# Substitutions in a nanobody against a yippee-like protein

The target is Protein yippee-like from Solanoideae, or possibly one domain of it.

Target sequence: MDKSVGLRGYCCFNCRNIVADHNDIINKEFLGIHEKGRGRAFLFSHAINVVEEPPYYIIMITGPHVVSDILCAECGKNLGWKYQRSFREVNKYKEGKIVLVKYNIIKV

Starting nanobody (VHH), numbered sequentially along the chain: QVQLVESGGGLVRTGGSLRLSCAASGSIFGVRPMKWYRQAPGLQREWIATILSSGRPFYASSVEGRFTGSRENEETVYLYLNNLEPEDTAVYYCEVHPPAIGVSYWGQGTQVTVSS

Folding the sequences together gives this model.
């Protein structure tokens, strides 16, 4: 049975629960500046099997945002965040999008 | 910078109960999800509970029904350990992930020892 050949996804690193589809990636080299090095995250249009925490205000290197923590629904591991609001015009395209940090996920 | 301190561990007999607490201090950035882990000698650290910012808990199947998590306030959560068995003997840790990207903060742990 070869159901995995046409299916590419990402799992929570901790418990292997499926949290994202490869086809939903907007940017493979997201978030490179603040932590040194290139693209430490994926920007996704959608994530599944996650819990969205209440939003909070934060000033990132890109400016002010309102974000929600994104946790694995099975084990609570922090996977990244969702942009709820981005106050600078250059960042508006991020609204509604989800960051999954590469360290927190594994490709399957 | 965040500091986490676990407390409430000790020696109890099989069937006993303990209340663990985790107190966060420093720049915790408001109400954060706080997680409980444990590590028995020679074993990998095991996730056992997550206390969401709302106070709603999630549990690993290994402890569900026996352990109860709760939030007192934005800095402090509890883990109630009930019907303890020798297999629950471990160092219990709490963990907080910073907002956005970063490395999680861990406490030094509190020892729980369950005797038969």
């Amino acid at each position: 049975m070869d159901k995995s050949v046409g299916l590419r996804g990402y799992c929570c690193f901790n418990c292997r629960n499926i949290v994202a589809d490869h086809n939903d990636i907007i940017n493979k080299e997201f978030l490179g500046i603040h932590e040194k090095g290139r693209g430490r995250a994926f920007l996704f249009s959608h994530a599944i099997n996650v819990v969205e925490e209440p939003p909070y205000y934060i000033i990132m290197i890109t400016g002010p945002h309102v974000v929600s923590d994104i946790l694995c629904a099975e084990c609570g591991k922090n996977l990244g965040w969702k942009y709820q609001r981005s106050f600078r015009e250059v960042n508006k395209y991020k609204e509604g999008k989800i960051v999954l940090v590469k360290y927190n996920i594994i490709k399957v | 910078q965040v500091q986490l301190v676990e407390s409430g561990g000790g020696l109890v007999r099989t069937g006993g109960s303990l209340r663990l607490s985790c107190a966060a201090s420093g720049s915790i950035f408001g109400v954060r999800p706080m997680k409980w882990y444990r590590q028995a000698p020679g074993l990998q650290r095991e996730w056992i509970a997550t206390i969401l910012s709302s106070g709603r808990p999630f549990y690993a199947s290994s402890v569900e029904g026996r352990f109860t998590g709760s939030r007192e306030n934005e800095e402090t959560v509890y883990l109630y350990l009930n019907n303890l068995e020798p297999e629950d003997t471990a160092v219990y840790y709490c963990e907080v992930h910073p907002p956005a990207i970063g490395v999680s903060y861990w406490g030094q742990g509190t020892q729980v020892t369950v005797s038969s």

Every structure and binding effect described here is computed, and none has been measured.

## Round 1: P99→G

The binder's P99, in CDR3, only grazes target Y56. What is the predicted binding verdict on P99→G?

Unfavorable: weaker binding is expected, and the starting design remains the parent sequence. The variant has no reliable docked structure. Proline restricts the backbone while glycine frees it, so the ring may help shape CDR3 even where it makes little contact.

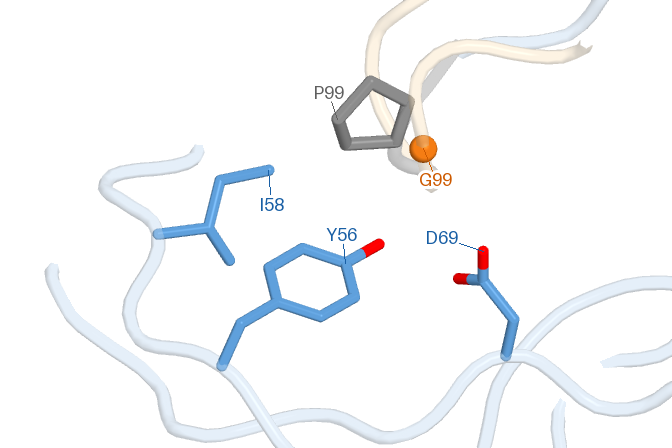
P99→G near target Y56, I58 and D69, with the old side chain in gray, the new one in orange and target residues in blue. Each close-up shows one of several predicted models, with close polar atoms joined by dashes; the text goes by what most predictions agree on, which may be fewer bonds.

## Round 2: F29→Y

F29, in the binder's CDR1, has no lasting contact with the target. Is the F29→Y variant predicted to bind worse than the parent sequence?

No, it is predicted to bind better, and it becomes the parent sequence. Y29 rests against target Y56. The added hydroxyl may favor a ring position at the partly exposed edge of the interface, though no hydrogen bond appears.

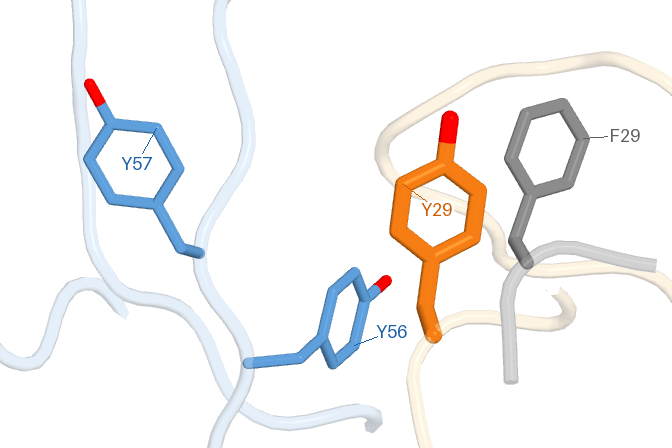
F29→Y beside target Y56 and Y57.

## Round 3: A100→P

The binder's A100, in CDR3, lies against target W81. How does A100→P affect the modelled bound state?

It is destabilised, and the substitution is dropped. No dependable pose emerges to show why. A proline directly after P99 may restrict the backbone in a way this version of the loop accommodates poorly.

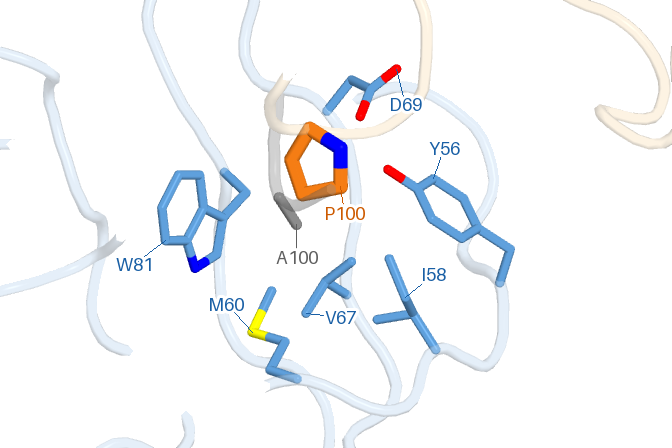
A100→P among target Y56, I58, M60, V67, D69 and W81.

## Round 4: S53→A

The binder's S53, in CDR2, hydrogen-bonds to target E53 through both backbone and side chain, and touches target P54. Is predicted binding preserved, improved or reduced following S53→A?

Greatly reduced, so serine stays. The variant cannot be placed on the target with confidence. Alanine is serine without the hydroxyl, which suggests that this group's bond to the glutamate is an important anchor.

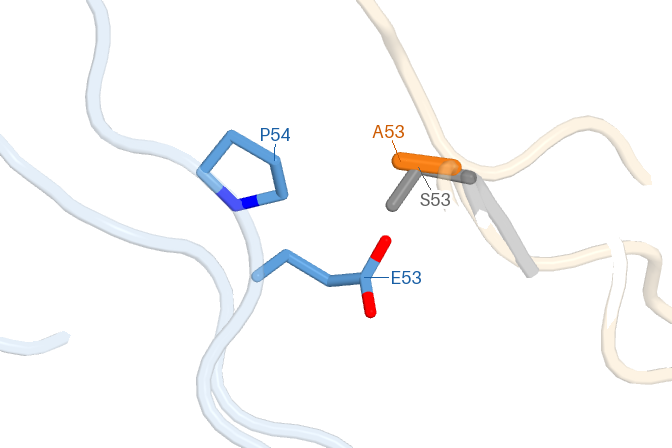
S53→A next to target E53 and P54.

## Round 5: H97→E

H97, in the binder's CDR3, makes a backbone hydrogen bond to target N78. Is the H97→E variant a stronger predicted binder than the parent sequence?

No, it is far weaker in the prediction, has no trustworthy pose and is discarded. Glutamate could make the same backbone bond, so the side chain is the likelier problem: a flexible, charged group replaces a flat ring and may be costly to shield from water.

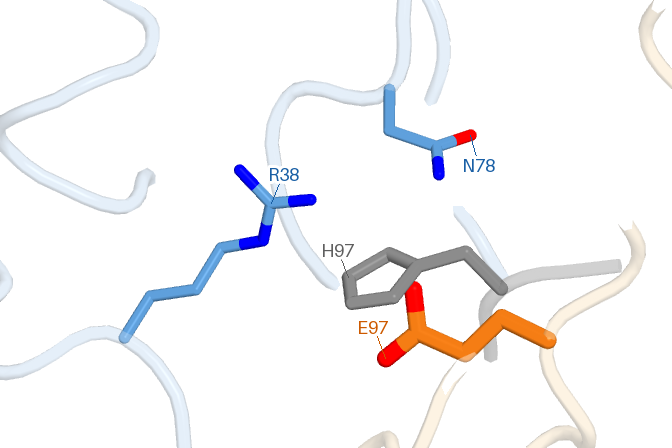
H97→E, laid onto the earlier design's pose, with target R38 and N78.

## Round 6: Y29→H, S53→G and R56→L

On the binder, Y29 leans on target Y56, and S53 bonds to target E53 and touches P54. R56, in CDR2, hydrogen-bonds to the backbone of target A73. Do Y29→H, S53→G and R56→L together weaken the predicted interaction?

Yes, severely, and none is kept. The docking becomes uncertain. Losing the serine hydroxyl could be enough, judging by round 4, but the smaller ring at 29 and the loss of arginine's hydrogen-bond donors may also contribute.

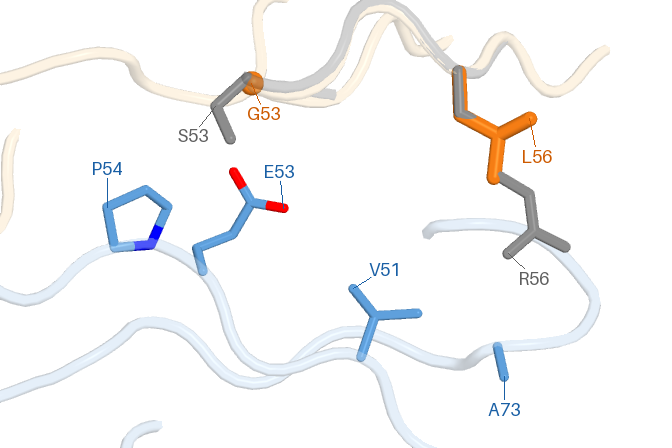
S53→G and R56→L, laid onto the earlier design's pose, with target V51, E53, P54 and A73.

## Round 7: H97→Y

The binder's H97 still meets target N78 through a backbone hydrogen bond. What is the predicted verdict on H97→Y?

Favorable: stronger binding is expected, and Y97 joins Y29 in the parent sequence. The tyrosine lies against N78 in place of that bond, and binder Y29 now also reaches target I58. A broad, neutral ring probably makes a good cover for the flat amide of asparagine.

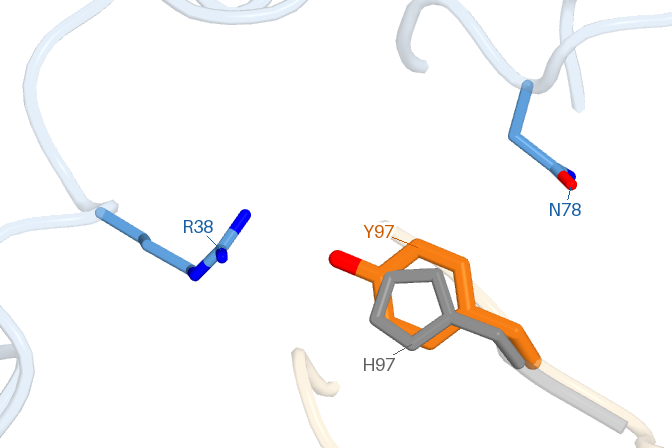
H97→Y with target R38 and N78.

## Round 8: A100→P

With Y97 present, the binder's A100 touches target M60 as well as W81. Is the A100→P variant now predicted to bind worse than the parent sequence?

Yes, worse, and alanine stays. P100 keeps those contacts and adds target I58, but neighboring binder P99 loses touch with target N78. The ring seems to suit the hydrophobic patch while shifting the rest of this loop at some cost.

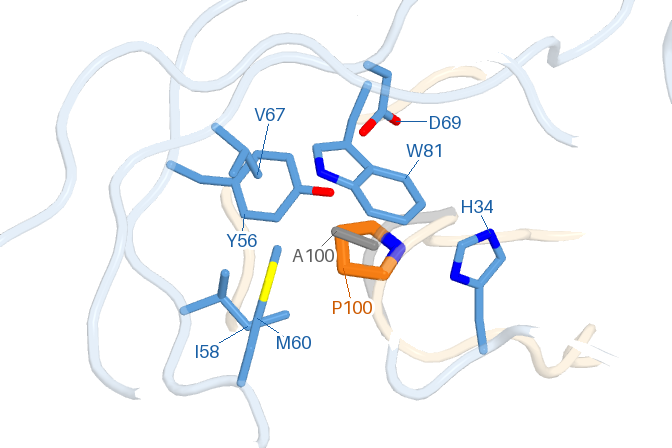
A100→P amid target H34, Y56, I58, M60, V67, D69 and W81.

## Round 9: T50→W

T50, in the binder's CDR2, just brushes target G76. What does T50→W do to the computed bound state?

It is strongly destabilised, and the parent sequence stands. No convincing complex is found. Tryptophan is much larger than threonine and probably cannot fit where the target's loop comes so close.

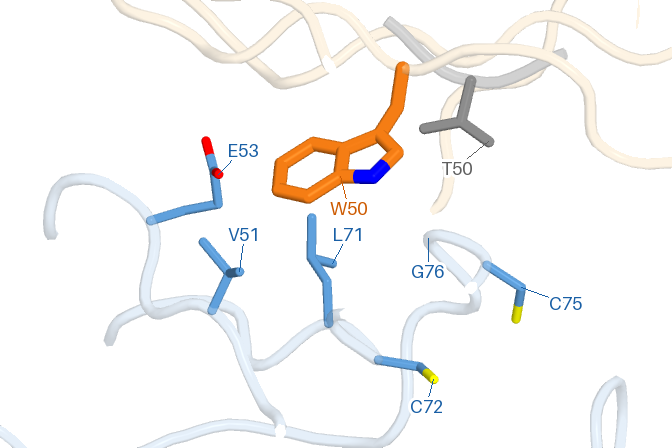
T50→W near target V51, E53, L71, C72, C75 and G76.

## Round 10: R32→M

The binder's R32, in CDR1, lies along target Y56 and forms a salt bridge with target D69. Is predicted binding preserved, improved or reduced following R32→M?

Sharply reduced, so R32 is retained. The variant's position on the target is unresolved. Methionine offers a long chain that could cover the tyrosine but no charge for the aspartate, pointing to the salt bridge as the important loss.

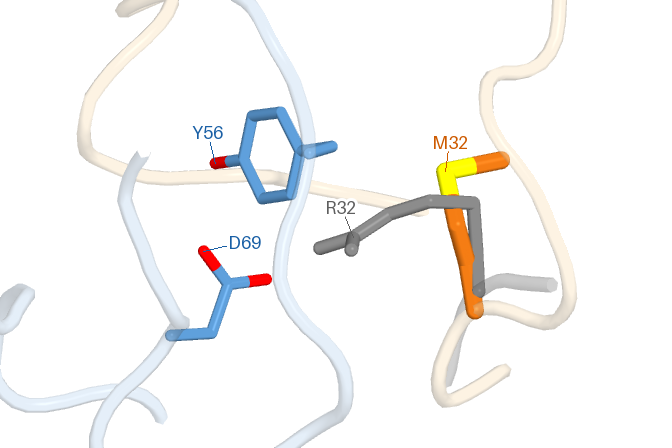
R32→M facing target Y56 and D69.

## Round 11: S53→T, F58→L and I101→P

Binder S53 engages target E53 and P54. Binder F58, in CDR2, covers target A73, E74, C75 and G76, while binder I101, in CDR3, meets target I58. Do S53→T, F58→L and I101→P give a stronger predicted binder than the parent sequence?

No, a far weaker one is predicted, without a credible pose, and the set is rejected. Threonine adds a branch beside the hydroxyl, leucine gives up a wide aromatic face, and proline constrains CDR3. Any of these could be responsible.

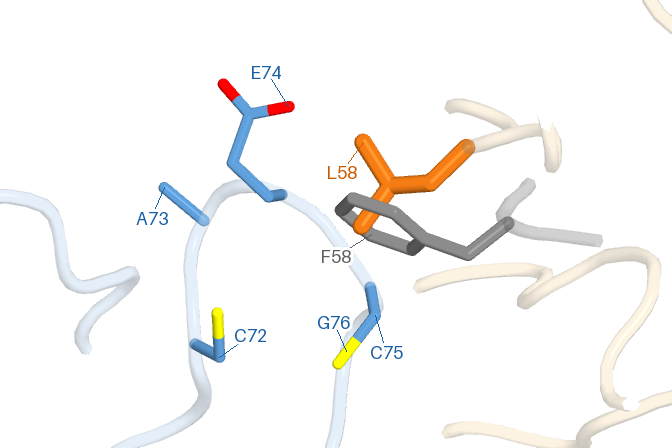
F58→L over target C72, A73, E74, C75 and G76.

## Round 12: A100→M

The binder's A100 sits against target M60 and W81. Does A100→M weaken the predicted interaction?

Yes, by a wide margin, and it is not carried forward. No well-defined complex results. Methionine matches the hydrophobic character of the patch, but its long side chain may need more room than the loop leaves there.

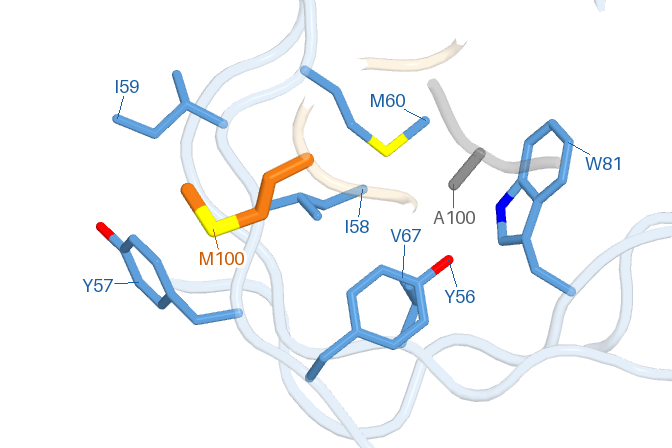
A100→M, laid onto the earlier design's pose, with target Y56, Y57, I58, I59, M60, V67 and W81.

## Round 13: I101→L

The binder's I101 rests on target I58. What is the predicted binding verdict on I101→L?

Favorable: binding is expected to strengthen, and L101 enters the parent sequence. Leucine keeps the I58 contact, while binder Y29 loses its own, so the contacts do not explain the gain. Moving the branch away from the backbone may let the loop settle more easily.

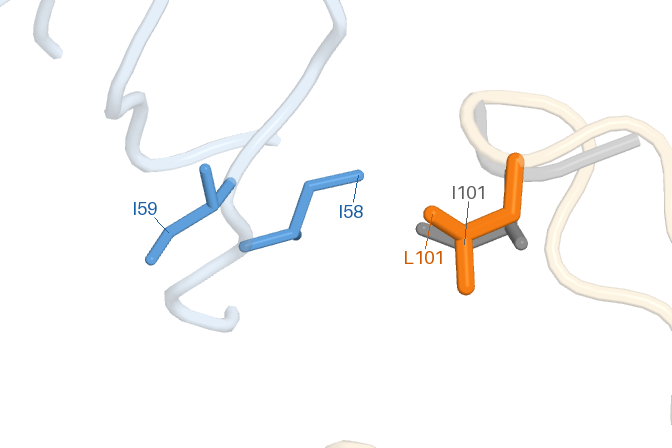
I101→L beside target I58 and I59.

## Round 14: T50→V

The binder's T50 makes only glancing contact with target G76. Is the T50→V variant predicted to bind worse than the parent sequence?

Yes, worse, so threonine remains. V50 sits more firmly against G76, and binder L52 trades its contact with target E53 for one with L71. Valine has nearly threonine's shape without the hydroxyl. Taken with round 9, this suggests that the position prefers something both small and polar.

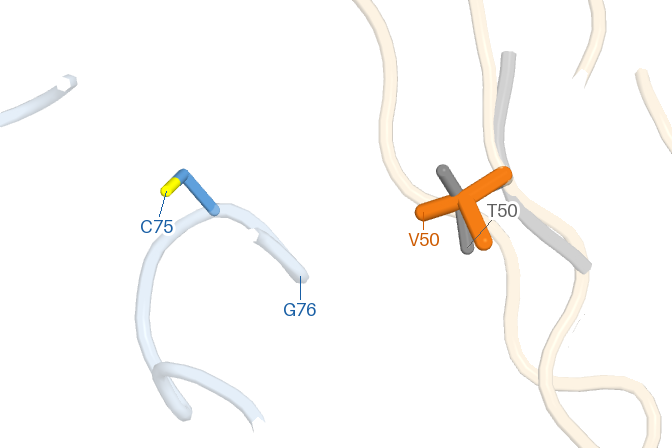
T50→V next to target C75 and G76.

## Round 15: I28→P, P98→I and A100→P

Binder I28, in CDR1, has no consistent target contact. In CDR3, P98 lies against target Y56, and A100 against M60 and W81. How do I28→P, P98→I and A100→P together affect the modelled bound state?

It is stabilised, and all three pass into the parent sequence. P100 spans target I58, M60 and W81, P28 skims target Y57, and I98 lightly meets target Y56 and I58. Binder Y29 regains target I58, although binder K35 loses a hydrogen bond to target N78 and binder L52 leaves target V51 and E53.

A100→P alone lowered predicted binding twice, so its surroundings seem to matter. Removing proline at 98 may free the loop to accept one at 100, but P28 and the earlier L101 could also contribute, and no substitution can take the credit alone.

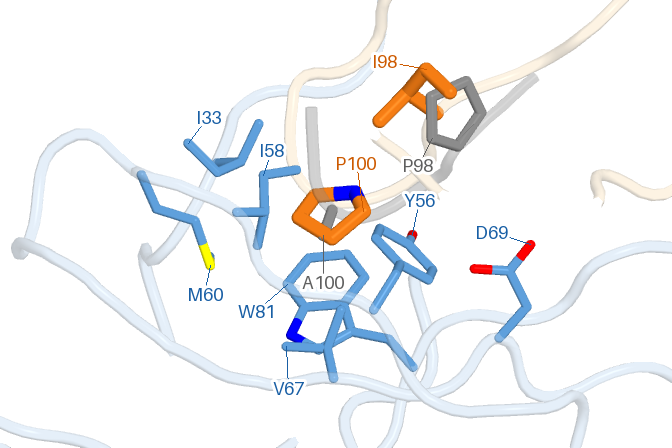
A100→P and P98→I among target I33, Y56, I58, M60, V67, D69 and W81.

## Round 16: Y97→K

The binder's Y97 covers target N78. Is predicted binding preserved, improved or reduced following Y97→K?

Heavily reduced, and tyrosine stays. The variant finds no reliable placement. Both glutamate and lysine have now fared badly here, which suggests a preference for a neutral ring over a flexible chain of either charge.

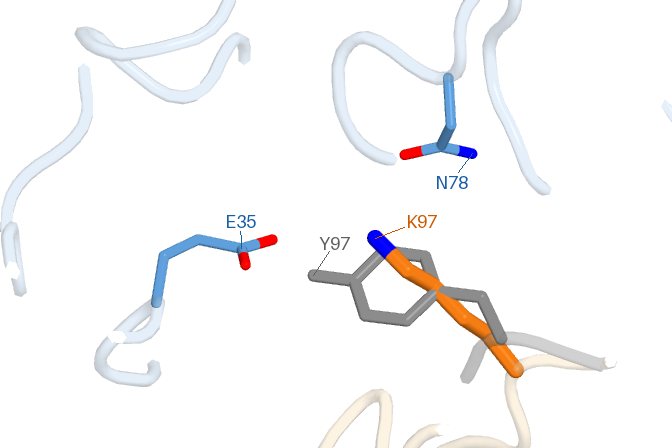
Y97→K, laid onto the earlier design's pose, with target E35 and N78.

## Round 17: P99→E, L101→W and G102→R

In the binder's CDR3, P99 now touches target D69, N78 and W81, L101 meets target I58, and G102 grazes target I33. Do P99→E, L101→W and G102→R make a stronger predicted binder than the parent sequence?

No, the prediction is far weaker, and all are dropped. E99 contacts target G80 and W81 but leaves D69 and N78. W101 keeps I58 and hydrogen-bonds to the backbone of target I59, while R102 finds no stable partner. Replacing a rigid proline with an acid near D69 may outweigh the new bond, though the effects cannot be separated.

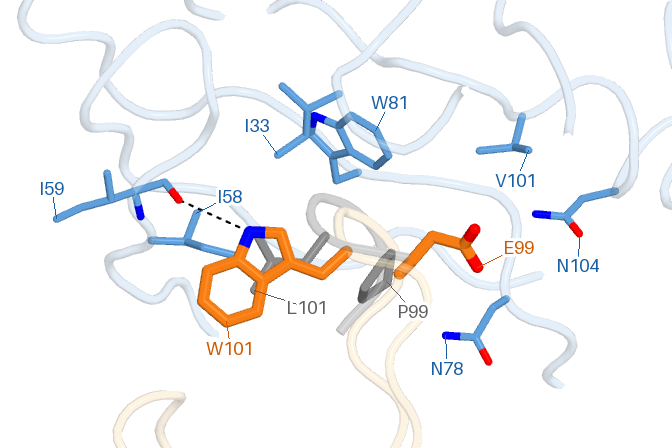
P99→E and L101→W with target I33, I58, I59, N78, W81, V101 and N104.

## Round 18: R32→K

The binder's R32 pairs with target D69 and lies along target Y56. Does R32→K weaken the predicted interaction?

No, it is essentially unaffected, and the parent sequence keeps arginine. K32 preserves both contacts and adds a hydrogen bond to Y56, while binder P33 picks up target L71. Set beside the methionine result, this suggests that positive charge matters more than which basic residue supplies it.

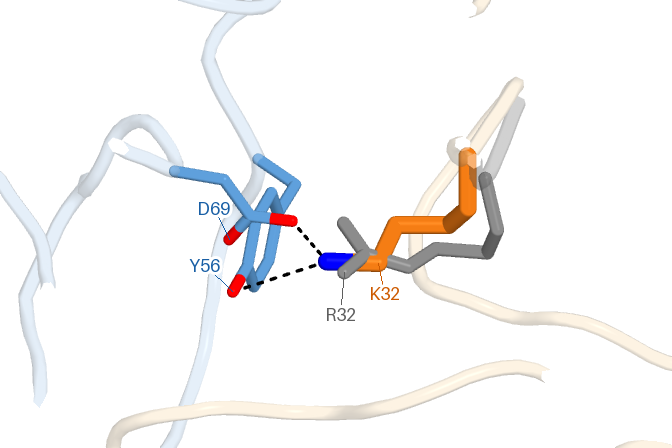
R32→K with target Y56 and D69.

## Round 19: S53→N, Y97→L and P100→I

Binder S53 bonds to target E53 and touches P54, binder Y97 covers target N78, and binder P100 spans target I58, M60 and W81. What is the predicted verdict on S53→N, Y97→L and P100→I together?

Unfavorable: much weaker binding is expected, and none is kept. N53 retains the backbone bond and the P54 contact but lacks the side-chain bond to E53. L97 still meets N78, and I100 extends to target V67 and Y83. Binder L52, I98 and L101 gain contact with target E53, Y56 and M60 respectively, while binder P99 loses target W81. The wider contact apparently cannot make up for the lost hydroxyl, aromatic ring or loop rigidity, whose separate costs are unknown.

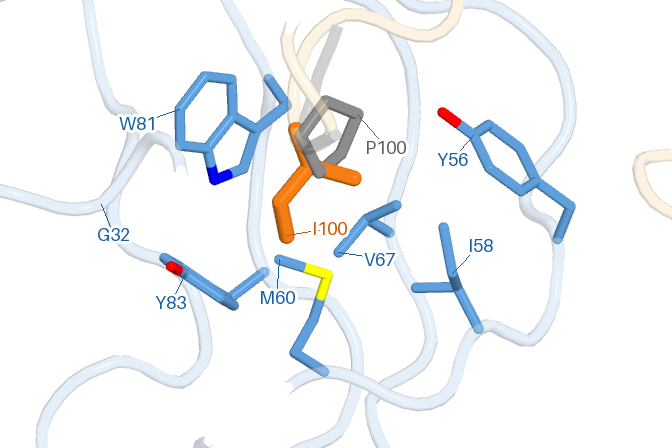
P100→I among target G32, Y56, I58, M60, V67, W81 and Y83.

## The resulting design

The best design is the parent sequence from round 15, carrying I28→P, F29→Y, H97→Y, P98→I, A100→P and I101→L. It is predicted to bind far better than the starting nanobody, with a confidently modelled interface.

Final sequence: QVQLVESGGGLVRTGGSLRLSCAASGSPYGVRPMKWYRQAPGLQREWIATILSSGRPFYASSVEGRFTGSRENEETVYLYLNNLEPEDTAVYYCEVYIPPLGVSYWGQGTQVTVSS

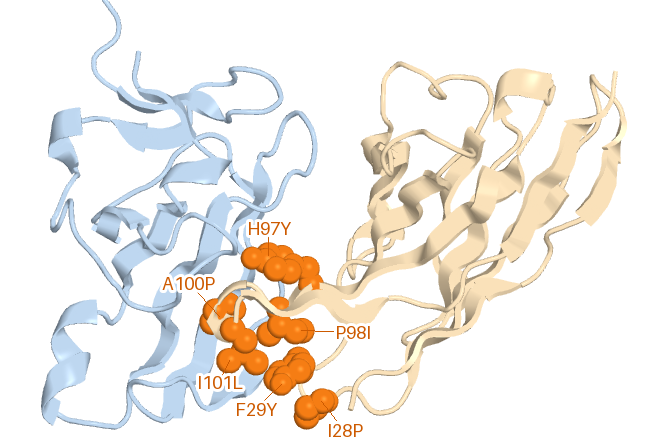
The whole final complex, with the target in pale blue, the binder in pale orange and side chains that differ from the start as orange spheres.

## What this target wants from a binder

The predictions favor keeping the polar anchors: a positive side chain, arginine or lysine, at binder position 32 for target D69, and serine at binder position 53 for target E53. Binder R56 and F58 hold the target loop from A73 to G76, although neither was changed alone.

Around those anchors, they favor tyrosine at binder position 29 against target Y56 and I58, and at 97 against target N78. In CDR3, P99 lies against target D69, N78 and W81, P100 covers the hydrophobic patch of I58, M60 and W81, and L101 adds to the cover of I58. Proline at 100 is favored only in the combination that includes P28, I98 and L101.

On the binder, the predictions argue against removing the charge at 32 or the hydroxyl at 53, placing a charge at 97, and putting glycine at 99, methionine at 100, or tryptophan or valine at 50. Additional contacts alone do not ensure stronger predicted binding, particularly when an anchor or the shape of a loop changes with them.